# Changing a minibinder against a putative quinol monooxygenase, one residue at a time

The target is a putative quinol monooxygenase from Massilibacteroides, and the sequence used here may be a single domain of it.

Target sequence: MKQAFLSTLIFAGISLFSSCNQQPAQTPDPTPQVIVEKTVELPGEALRIVAVVTLKSEAHIADFEKAAAAVVAGSRAEEGCVYYELGKSNTPLTYAFIEVWKSQDAINTHNETAHFKTFVEAINGKADLSVCVTNKLH

The starting design is a 75-residue minibinder: NNYTEEEQKEIIEAIVERQMRFLFRFGKVYLGDKMSDDEIEKLLLSVKKKYNMPEKEGRRKFIQDFHEEVLKLAQ

This is the structural model for those sequences.
């Protein structure tokens, strides 16, 4: 009964940390709980990645989307992963990963994972991959 | 951050719960046609037992080992 079991733990834990999803205190209380709100939670060393995948053929779509679902799930399980999304472009055969990582060390850890290595191998020779790692400018 | 010991415990529990949720999804991608949800959950829990969840390195090894086990079983 995994879904009910996991859901029960999630709801109990989330209820105890519901302040994490509430609107941030714009002017903190004298003893603020750490509001894990968008404005507080990105570390100063957080890094952003945009990775564009262009498949070489329509024949690769099904296999790519399966491998991508796995790497998205695997990456989202990583403690250093702040955000991880795959979008399908309106440009044919084109997809983009939008990622936020807590630090360079988090990215280095990610690059060593089985789910990342398996994904890279799955697209080898079947896609062009362009990766841009950025720091927030403004 | 100045978290109390109880708050730190609750944060770790939330991290582990999130890890469990997404690792289950990973297992479903590769094993969903071979194993029931219940069987995948049992596999996930069996791997989790091997590692020290309060320790960051334990949580990292848990993720890695489960992913490797799923990929091995998917063959």
């Amino acid at each position: 009964m995994k879904q009910a079991f996991l859901s029960t733990l999630i709801f109990a834990g989330i209820s105890l940390f519901s302040s994490c999803n509430q609107q941030p205190a714009q002017t903190p209380d004298p003893t603020p709980q750490v509001i894990v709100e968008k404005t507080v939670e990105l570390p100063g060393e957080a890094l952003r990645i945009v990775a564009v995948v262009t498949l070489k053929s329509e024949a690769h779509i099904a296999d790519f989307e399966k491998a991508a679902a796995a790497v998205v799930a695997g990456s989202r399980a990583e403690e250093g992963c702040v955000y991880y999304e795959l979008g399908k472009s309106n440009t044919p055969l084109t997809y983009a990963f939008i990622e936020v990582w807590k630090s360079q060390d988090a990215i280095n850890t990610h690059n060593e994972t089985a789910h990342f290595k398996t994904f890279v191998e799955a697209i080898n020779g079947k896609a062009d991959l362009s990766v841009c790692v950025t720091n927030k400018l403004h | 951050n100045n978290y109390t010991e109880e708050e730190q415990k609750e944060i770790i529990e939330a991290i582990v719960e999130r890890q469990m949720r997404f690792l289950f999804r990973f297992g479903k991608v590769y094993l969903g046609d071979k194993m029931s949800d219940d069987e995948i959950e049992k596999l996930l829990l069996s791997v989790k037992k091997k590692y020290n969840m309060p320790e960051k390195e334990g949580r990292r090894k848990f993720i890695q080992d489960f992913h490797e086990e799923v990929l091995k079983l998917a063959q």

The site on the target combines helical residues (K66, A67, A69, A70, A73, G74, R76, A77, A114, H115 and T118) with the loop residues E78, E79 and C81. Much of it is alanine, whose small side chain lets a partner come close to the backbone.

Everything here is computed: structures and outcomes alike come from a predictive model, not from experiments.

The binder starts out facing this site with helices 1 and 3. Each design makes one change to the current lead, the best sequence up to that point, and is compared with it.

## R to F at position 18

By the model's reckoning, R to F at position 18 gives a far weaker binder than the starting design. The binder's R18, on helix 1, hydrogen bonds to the backbone of target residues R76, E78 and C81. A phenylalanine ring cannot make those bonds, which may be why the variant has no reliable placement on the target.

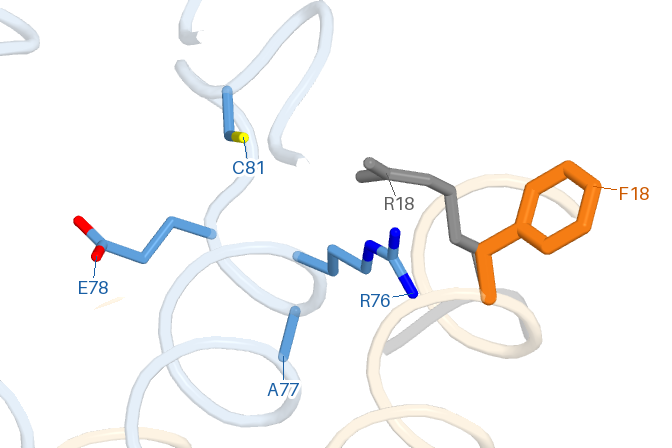
R to F at position 18, laid onto the earlier pose, with the old side chain gray, the new one orange, and target residues R76, A77, E78 and C81 blue. In every panel, a dashed line is a polar contact in that particular model; the discussion ignores those that don't recur across predictions.

## F to G at position 22

Once F to G at position 22 is in the sequence, predicted affinity is much lower. F22 on binder helix 1 rests against the target's R76 and A77, whereas the glycine variant finds no convincing fit. Glycine removes the side chain and tends to loosen helices, and either effect could contribute.

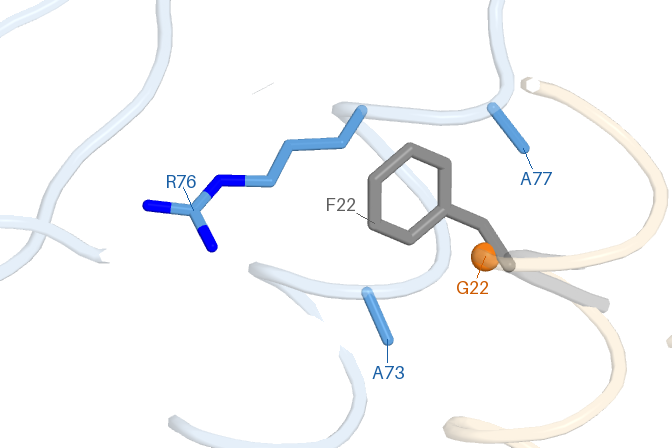
F to G at position 22, beside target residues A73, R76 and A77.

## R to H at position 59

With R to H at position 59, the prediction is that the design binds far worse. R59 on binder helix 3 forms a salt bridge with the target's E79. Histidine is shorter and mostly uncharged, so it probably cannot keep that pairing, and the model can no longer place the binder with confidence.

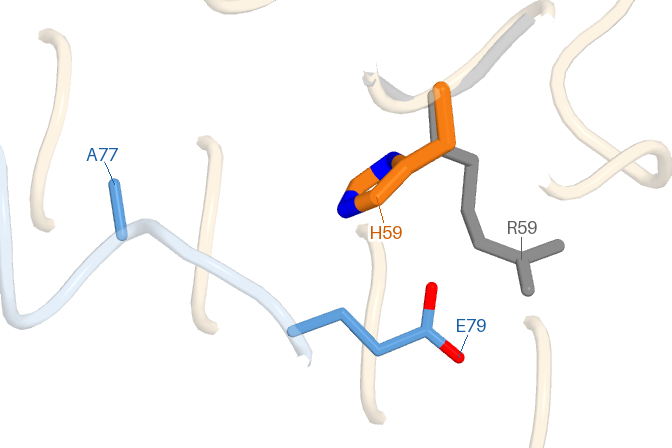
R to H at position 59, overlaid on the earlier pose with target residues A77 and E79.

## V to W at position 29

Relative to the current lead, V to W at position 29 makes a much poorer binder in the model. V29 on binder helix 1 sits against target residues K66, A69 and A70. No dependable complex emerges with tryptophan, suggesting that its double ring is too large for this close approach between helices.

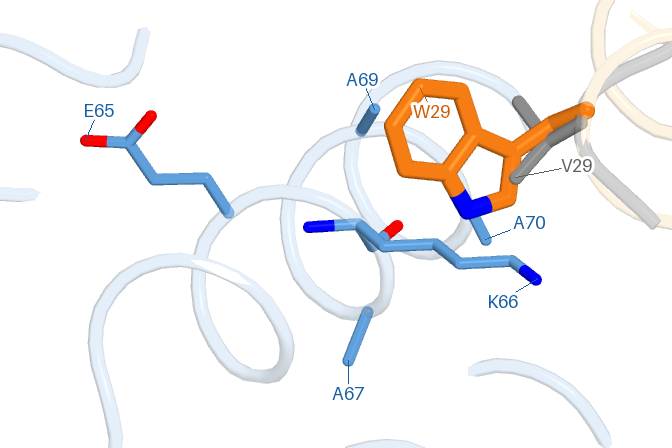
V to W at position 29, overlaid on the earlier pose near target residues K66, A69 and A70.

## F to N at position 22

The model rates F to N at position 22 a far stronger binder, and this design becomes the current lead. The binder shifts, yet N22 touches the same target residues as F22 did, R76 and A77, so the contacts alone do not explain the gain. Given the glycine result, one reading is that a side chain is needed here, and that a compact polar one fits beside the target's arginine better than a ring.

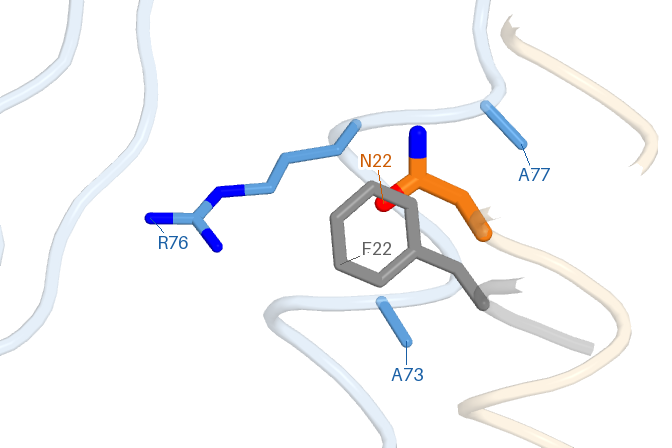
F to N at position 22, with target residues A73, R76 and A77.

## F to Y at position 26

With F to Y at position 26 in place, expected affinity is about unchanged, and the change is not kept. In the current lead, F26 on helix 1 contacts the target's A70, while tyrosine also reaches H115. As the pose adjusts, binder K56 meets target E79 and binder I63 meets target E78. Extra contacts do not necessarily improve a design.

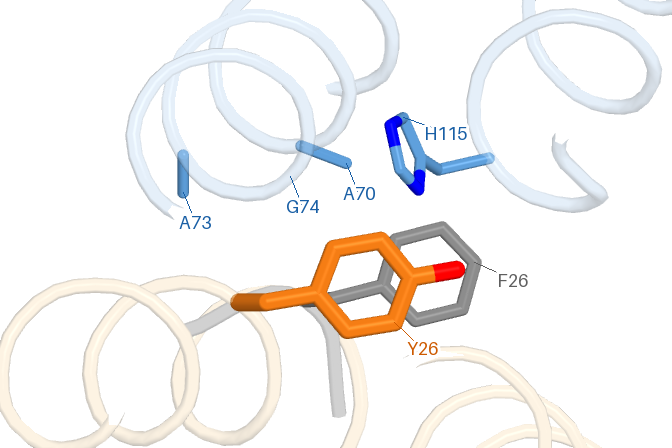
F to Y at position 26, among target residues A70, A73, G74 and H115.

## R to H at position 18

The verdict on R to H at position 18 is that it is predicted to bind far worse. The binder moves, and histidine keeps the hydrogen bond to the target's R76 backbone but loses those to E78 and C81. It seems to lack the reach and the spread of donors that let arginine span this loop.

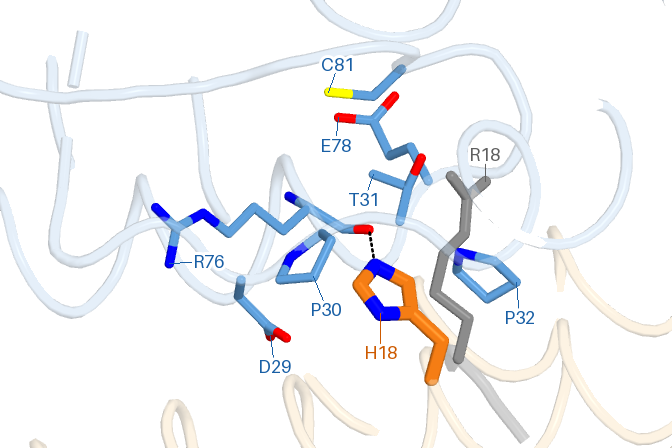
R to H at position 18, with target residues including R76, E78 and C81.

## Q to M at position 19

Compared with the current lead, Q to M at position 19 makes a better predicted binder, and it is carried forward with N22. On binder helix 1, Q19 only grazes the target's A77 and E79, and M19 grazes just A77. A flexible nonpolar chain may suit that alanine better than an amide does. The pose also shifts to bring binder K56 against target E79, although that contact appeared with tyrosine at position 26 without an overall benefit.

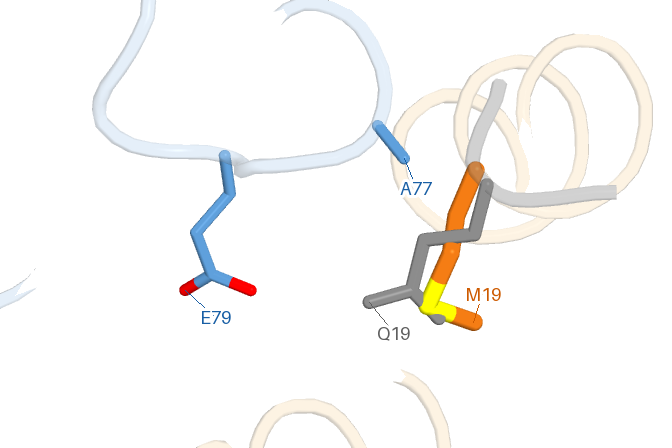
Q to M at position 19, near target residues A77 and E79.

## F to E at position 24

By the model's estimate, F to E at position 24 gives about as good a binder as the current lead, which stays. The pose moves, but neither residue at this helix 1 position holds a lasting contact with the target. That likely explains why trading a ring for a charge matters so little.

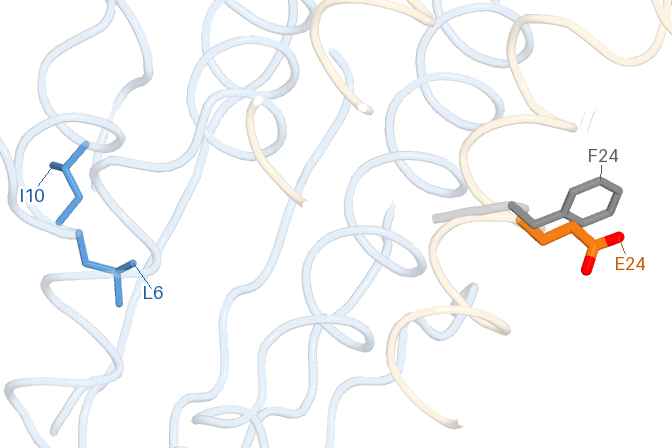
F to E at position 24, with target residues L6 and I10.

## R to M at position 18

Once R to M at position 18 is made, computed affinity falls sharply. In the current lead, R18 bonds to the backbone of the target's R76 and C81, while the methionine variant has no well-defined pose. Methionine is long and flexible but its side chain donates no hydrogen bonds, so length alone appears insufficient.

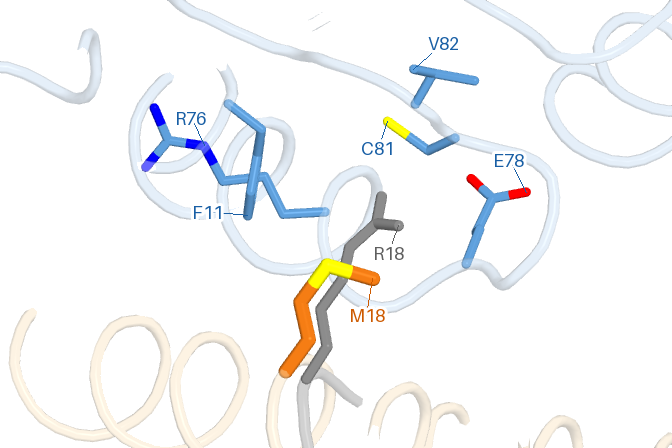
R to M at position 18, with target residues including R76, E78 and C81.

## R to V at position 18

For R to V at position 18, the forecast is much worse binding. Short, nonpolar valine cannot replace arginine's bonds to the target backbone at R76 and C81, a plausible reason why the binder's placement becomes uncertain.

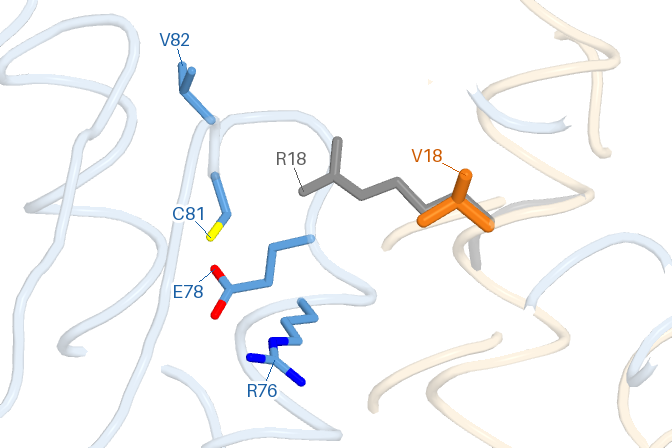
R to V at position 18, laid onto the earlier pose beside target residues R76, E78, C81 and V82.

## R to I at position 59

Against the current lead, R to I at position 59 makes a far poorer binder by prediction. Isoleucine cannot form the salt bridge to the target's E79, and no trustworthy pose results. Together with the histidine design, this points to a need for a long, positively charged side chain.

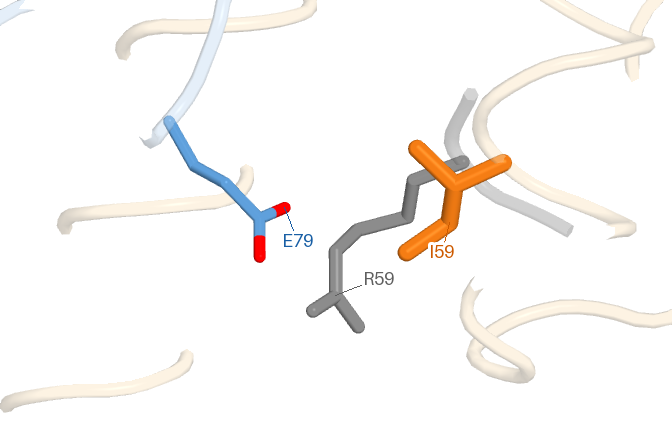
R to I at position 59, laid onto the earlier pose beside target residue E79.

## E to Y at position 17

As the model sees it, E to Y at position 17 gives a weaker binder than the current lead. E17 on binder helix 1 has no consistent partner on the target. In a shifted pose, tyrosine leans on the target's F5 and L9, outside the main site. That contact may draw the binder from a better position, or the lost charge may matter.

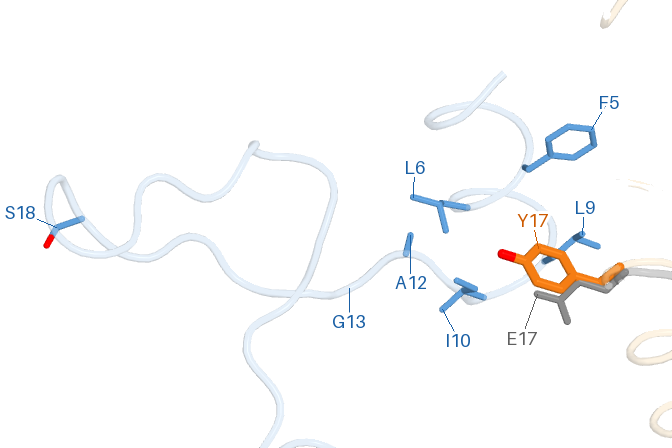
E to Y at position 17, with target residues including F5, L6, L9 and I10.

## M to W at position 19

With M to W at position 19 in the sequence, modelled affinity is much lower. The binder's M19 lightly brushes the target's A77, and with tryptophan the complex cannot be reliably placed. A space that accepts flexible glutamine or methionine probably cannot hold a broad, rigid ring.

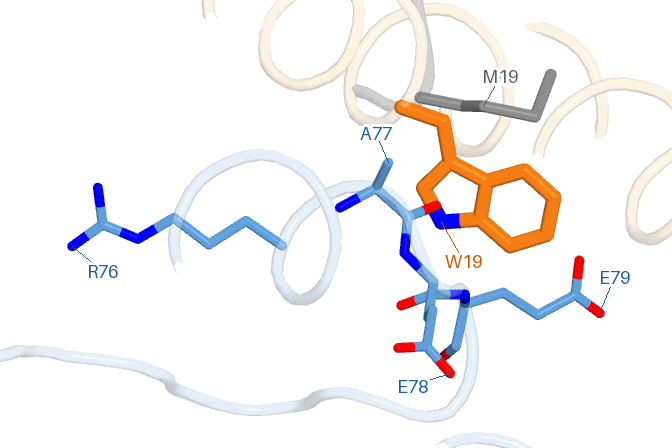
M to W at position 19, overlaid on the earlier pose with target residues R76, A77, E78 and E79.

## F to M at position 24

The upshot of F to M at position 24 is that predicted binding stays about the same, so F24 remains. The binder shifts, but methionine, like phenylalanine, makes no persistent contact with the target and presumably has little to add.

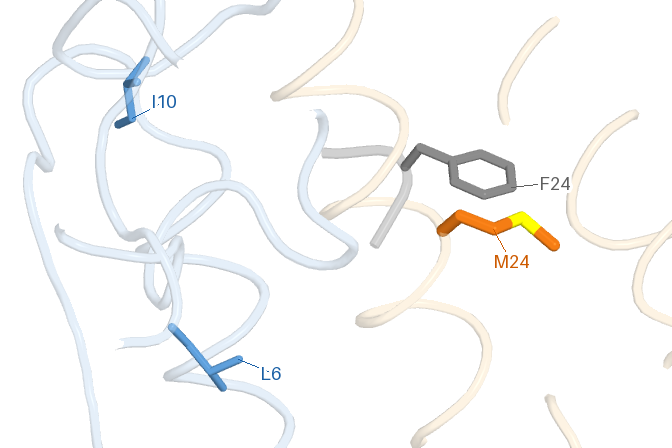
F to M at position 24, with target residues L6 and I10.

## R to A at position 18

Relative to the current lead, R to A at position 18 is expected to make a much poorer binder. The side chain that bonds to the target's R76 and C81 is cut to a methyl group, and no credible pose remains. Alanine is small and favors helices, so the missing bonds are a likelier cause than crowding or a disturbed helix.

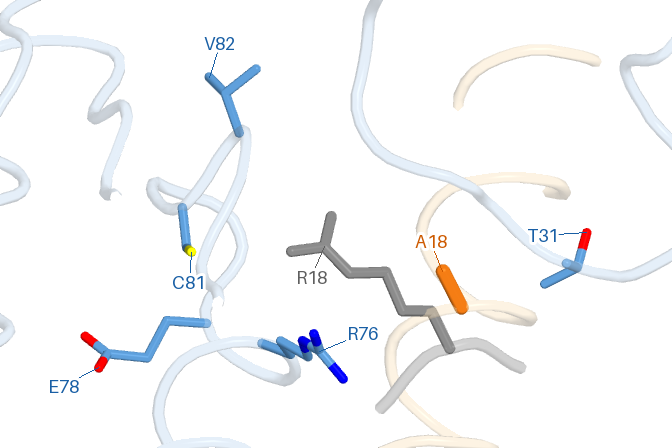
R to A at position 18, with target residues including R76, E78 and C81.

## R to F at position 25

By the model's reckoning, R to F at position 25 gives a far weaker binder than the current lead. R25 on binder helix 1 only skims the target's A73, yet the phenylalanine variant has no secure placement. So light a contact does not explain so large a loss.

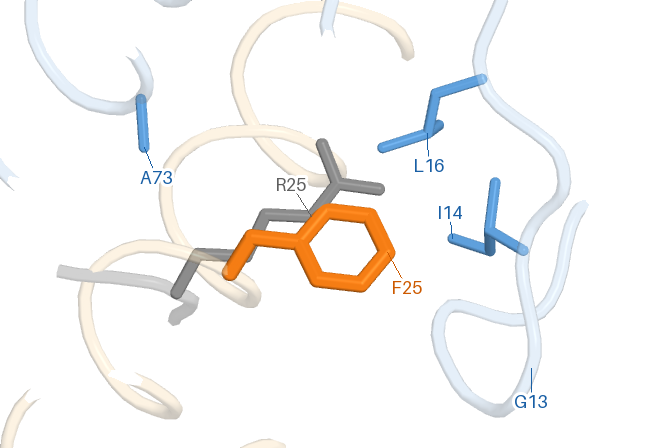
R to F at position 25, with target residues G13, I14, L16 and A73.

## F to L at position 24

After F to L at position 24, predicted affinity is essentially unchanged, and the current lead stands. The pose moves, with neither side chain steadily engaging the target. Aromatic, acidic and aliphatic residues all fare alike here, as expected of a position outside the working interface.

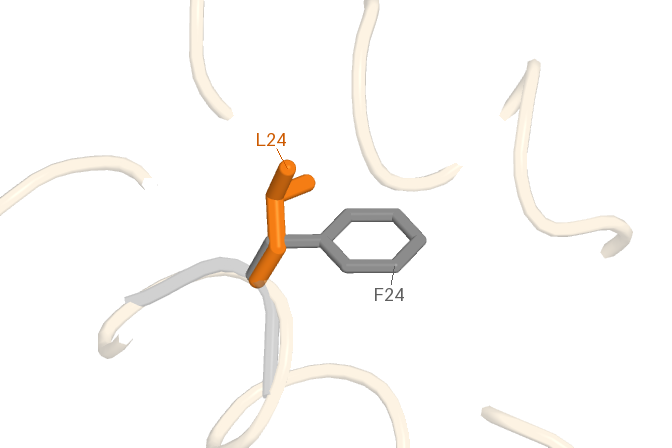
F to L at position 24, with the old binder laid onto the new pose and no target residue near enough to draw.

## H to E at position 67

With H to E at position 67, the prediction is that the design binds better, and it becomes the current lead. H67 on binder helix 3 lies against the target's A114 and H115. Glutamate gives up A114 but stays against H115 and hydrogen bonds to both its backbone and its side chain. A carboxylate is a good acceptor, so these bonds plausibly account for the gain. The pose also shifts, bringing binder F26 back against target H115.

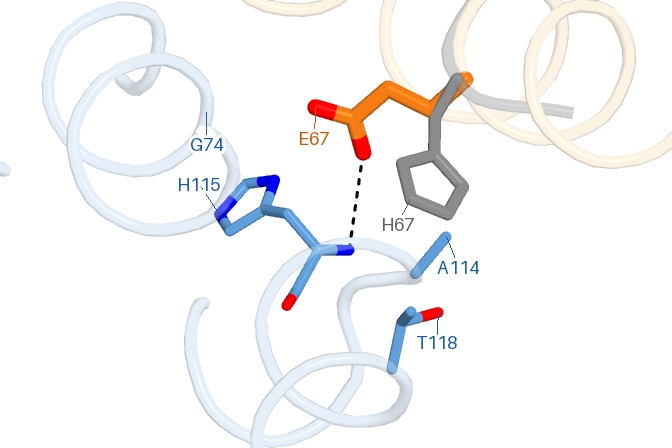
H to E at position 67, with target residues G74, A114, H115 and T118.

## The resulting design

The best design overall carries F to N at position 22, Q to M at position 19 and H to E at position 67. It is predicted to bind far better than the starting design, and its interface is modelled with confidence.

Final sequence: NNYTEEEQKEIIEAIVERMMRNLFRFGKVYLGDKMSDDEIEKLLLSVKKKYNMPEKEGRRKFIQDFEEEVLKLAQ

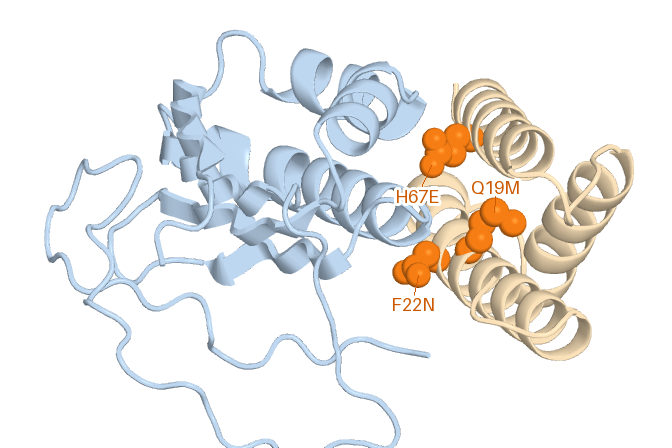
The whole final complex, with the target pale blue, the binder pale orange, and the side chains that differ from the start as orange spheres.

## What this target wants from a binder

The predictions favor two binder arginines at the target's loop: R18 to hydrogen bond with the backbone of R76 and C81, and R59 to pair with E79. Every replacement tried for either brings a large predicted loss. Opposite the target's H115, they favor a hydrogen bond acceptor, glutamate, at binder position 67.

Along the alanine-rich target helix, moderate size seems to suit most of the tested positions: compact, polar asparagine at binder position 22, flexible methionine at 19 and small valine at 29. Position 26 takes phenylalanine or tyrosine about equally well. The binder's I15, L23, Y30, K56, I63 and L71 complete the modelled interface, though no design tests them, while position 24 tolerates everything tried.

The predictions argue against tryptophan at binder positions 19 and 29, glycine at 22, tyrosine at 17 and phenylalanine at 25. On this surface, they favor well-placed polar groups and side chains that fit over added aromatic bulk.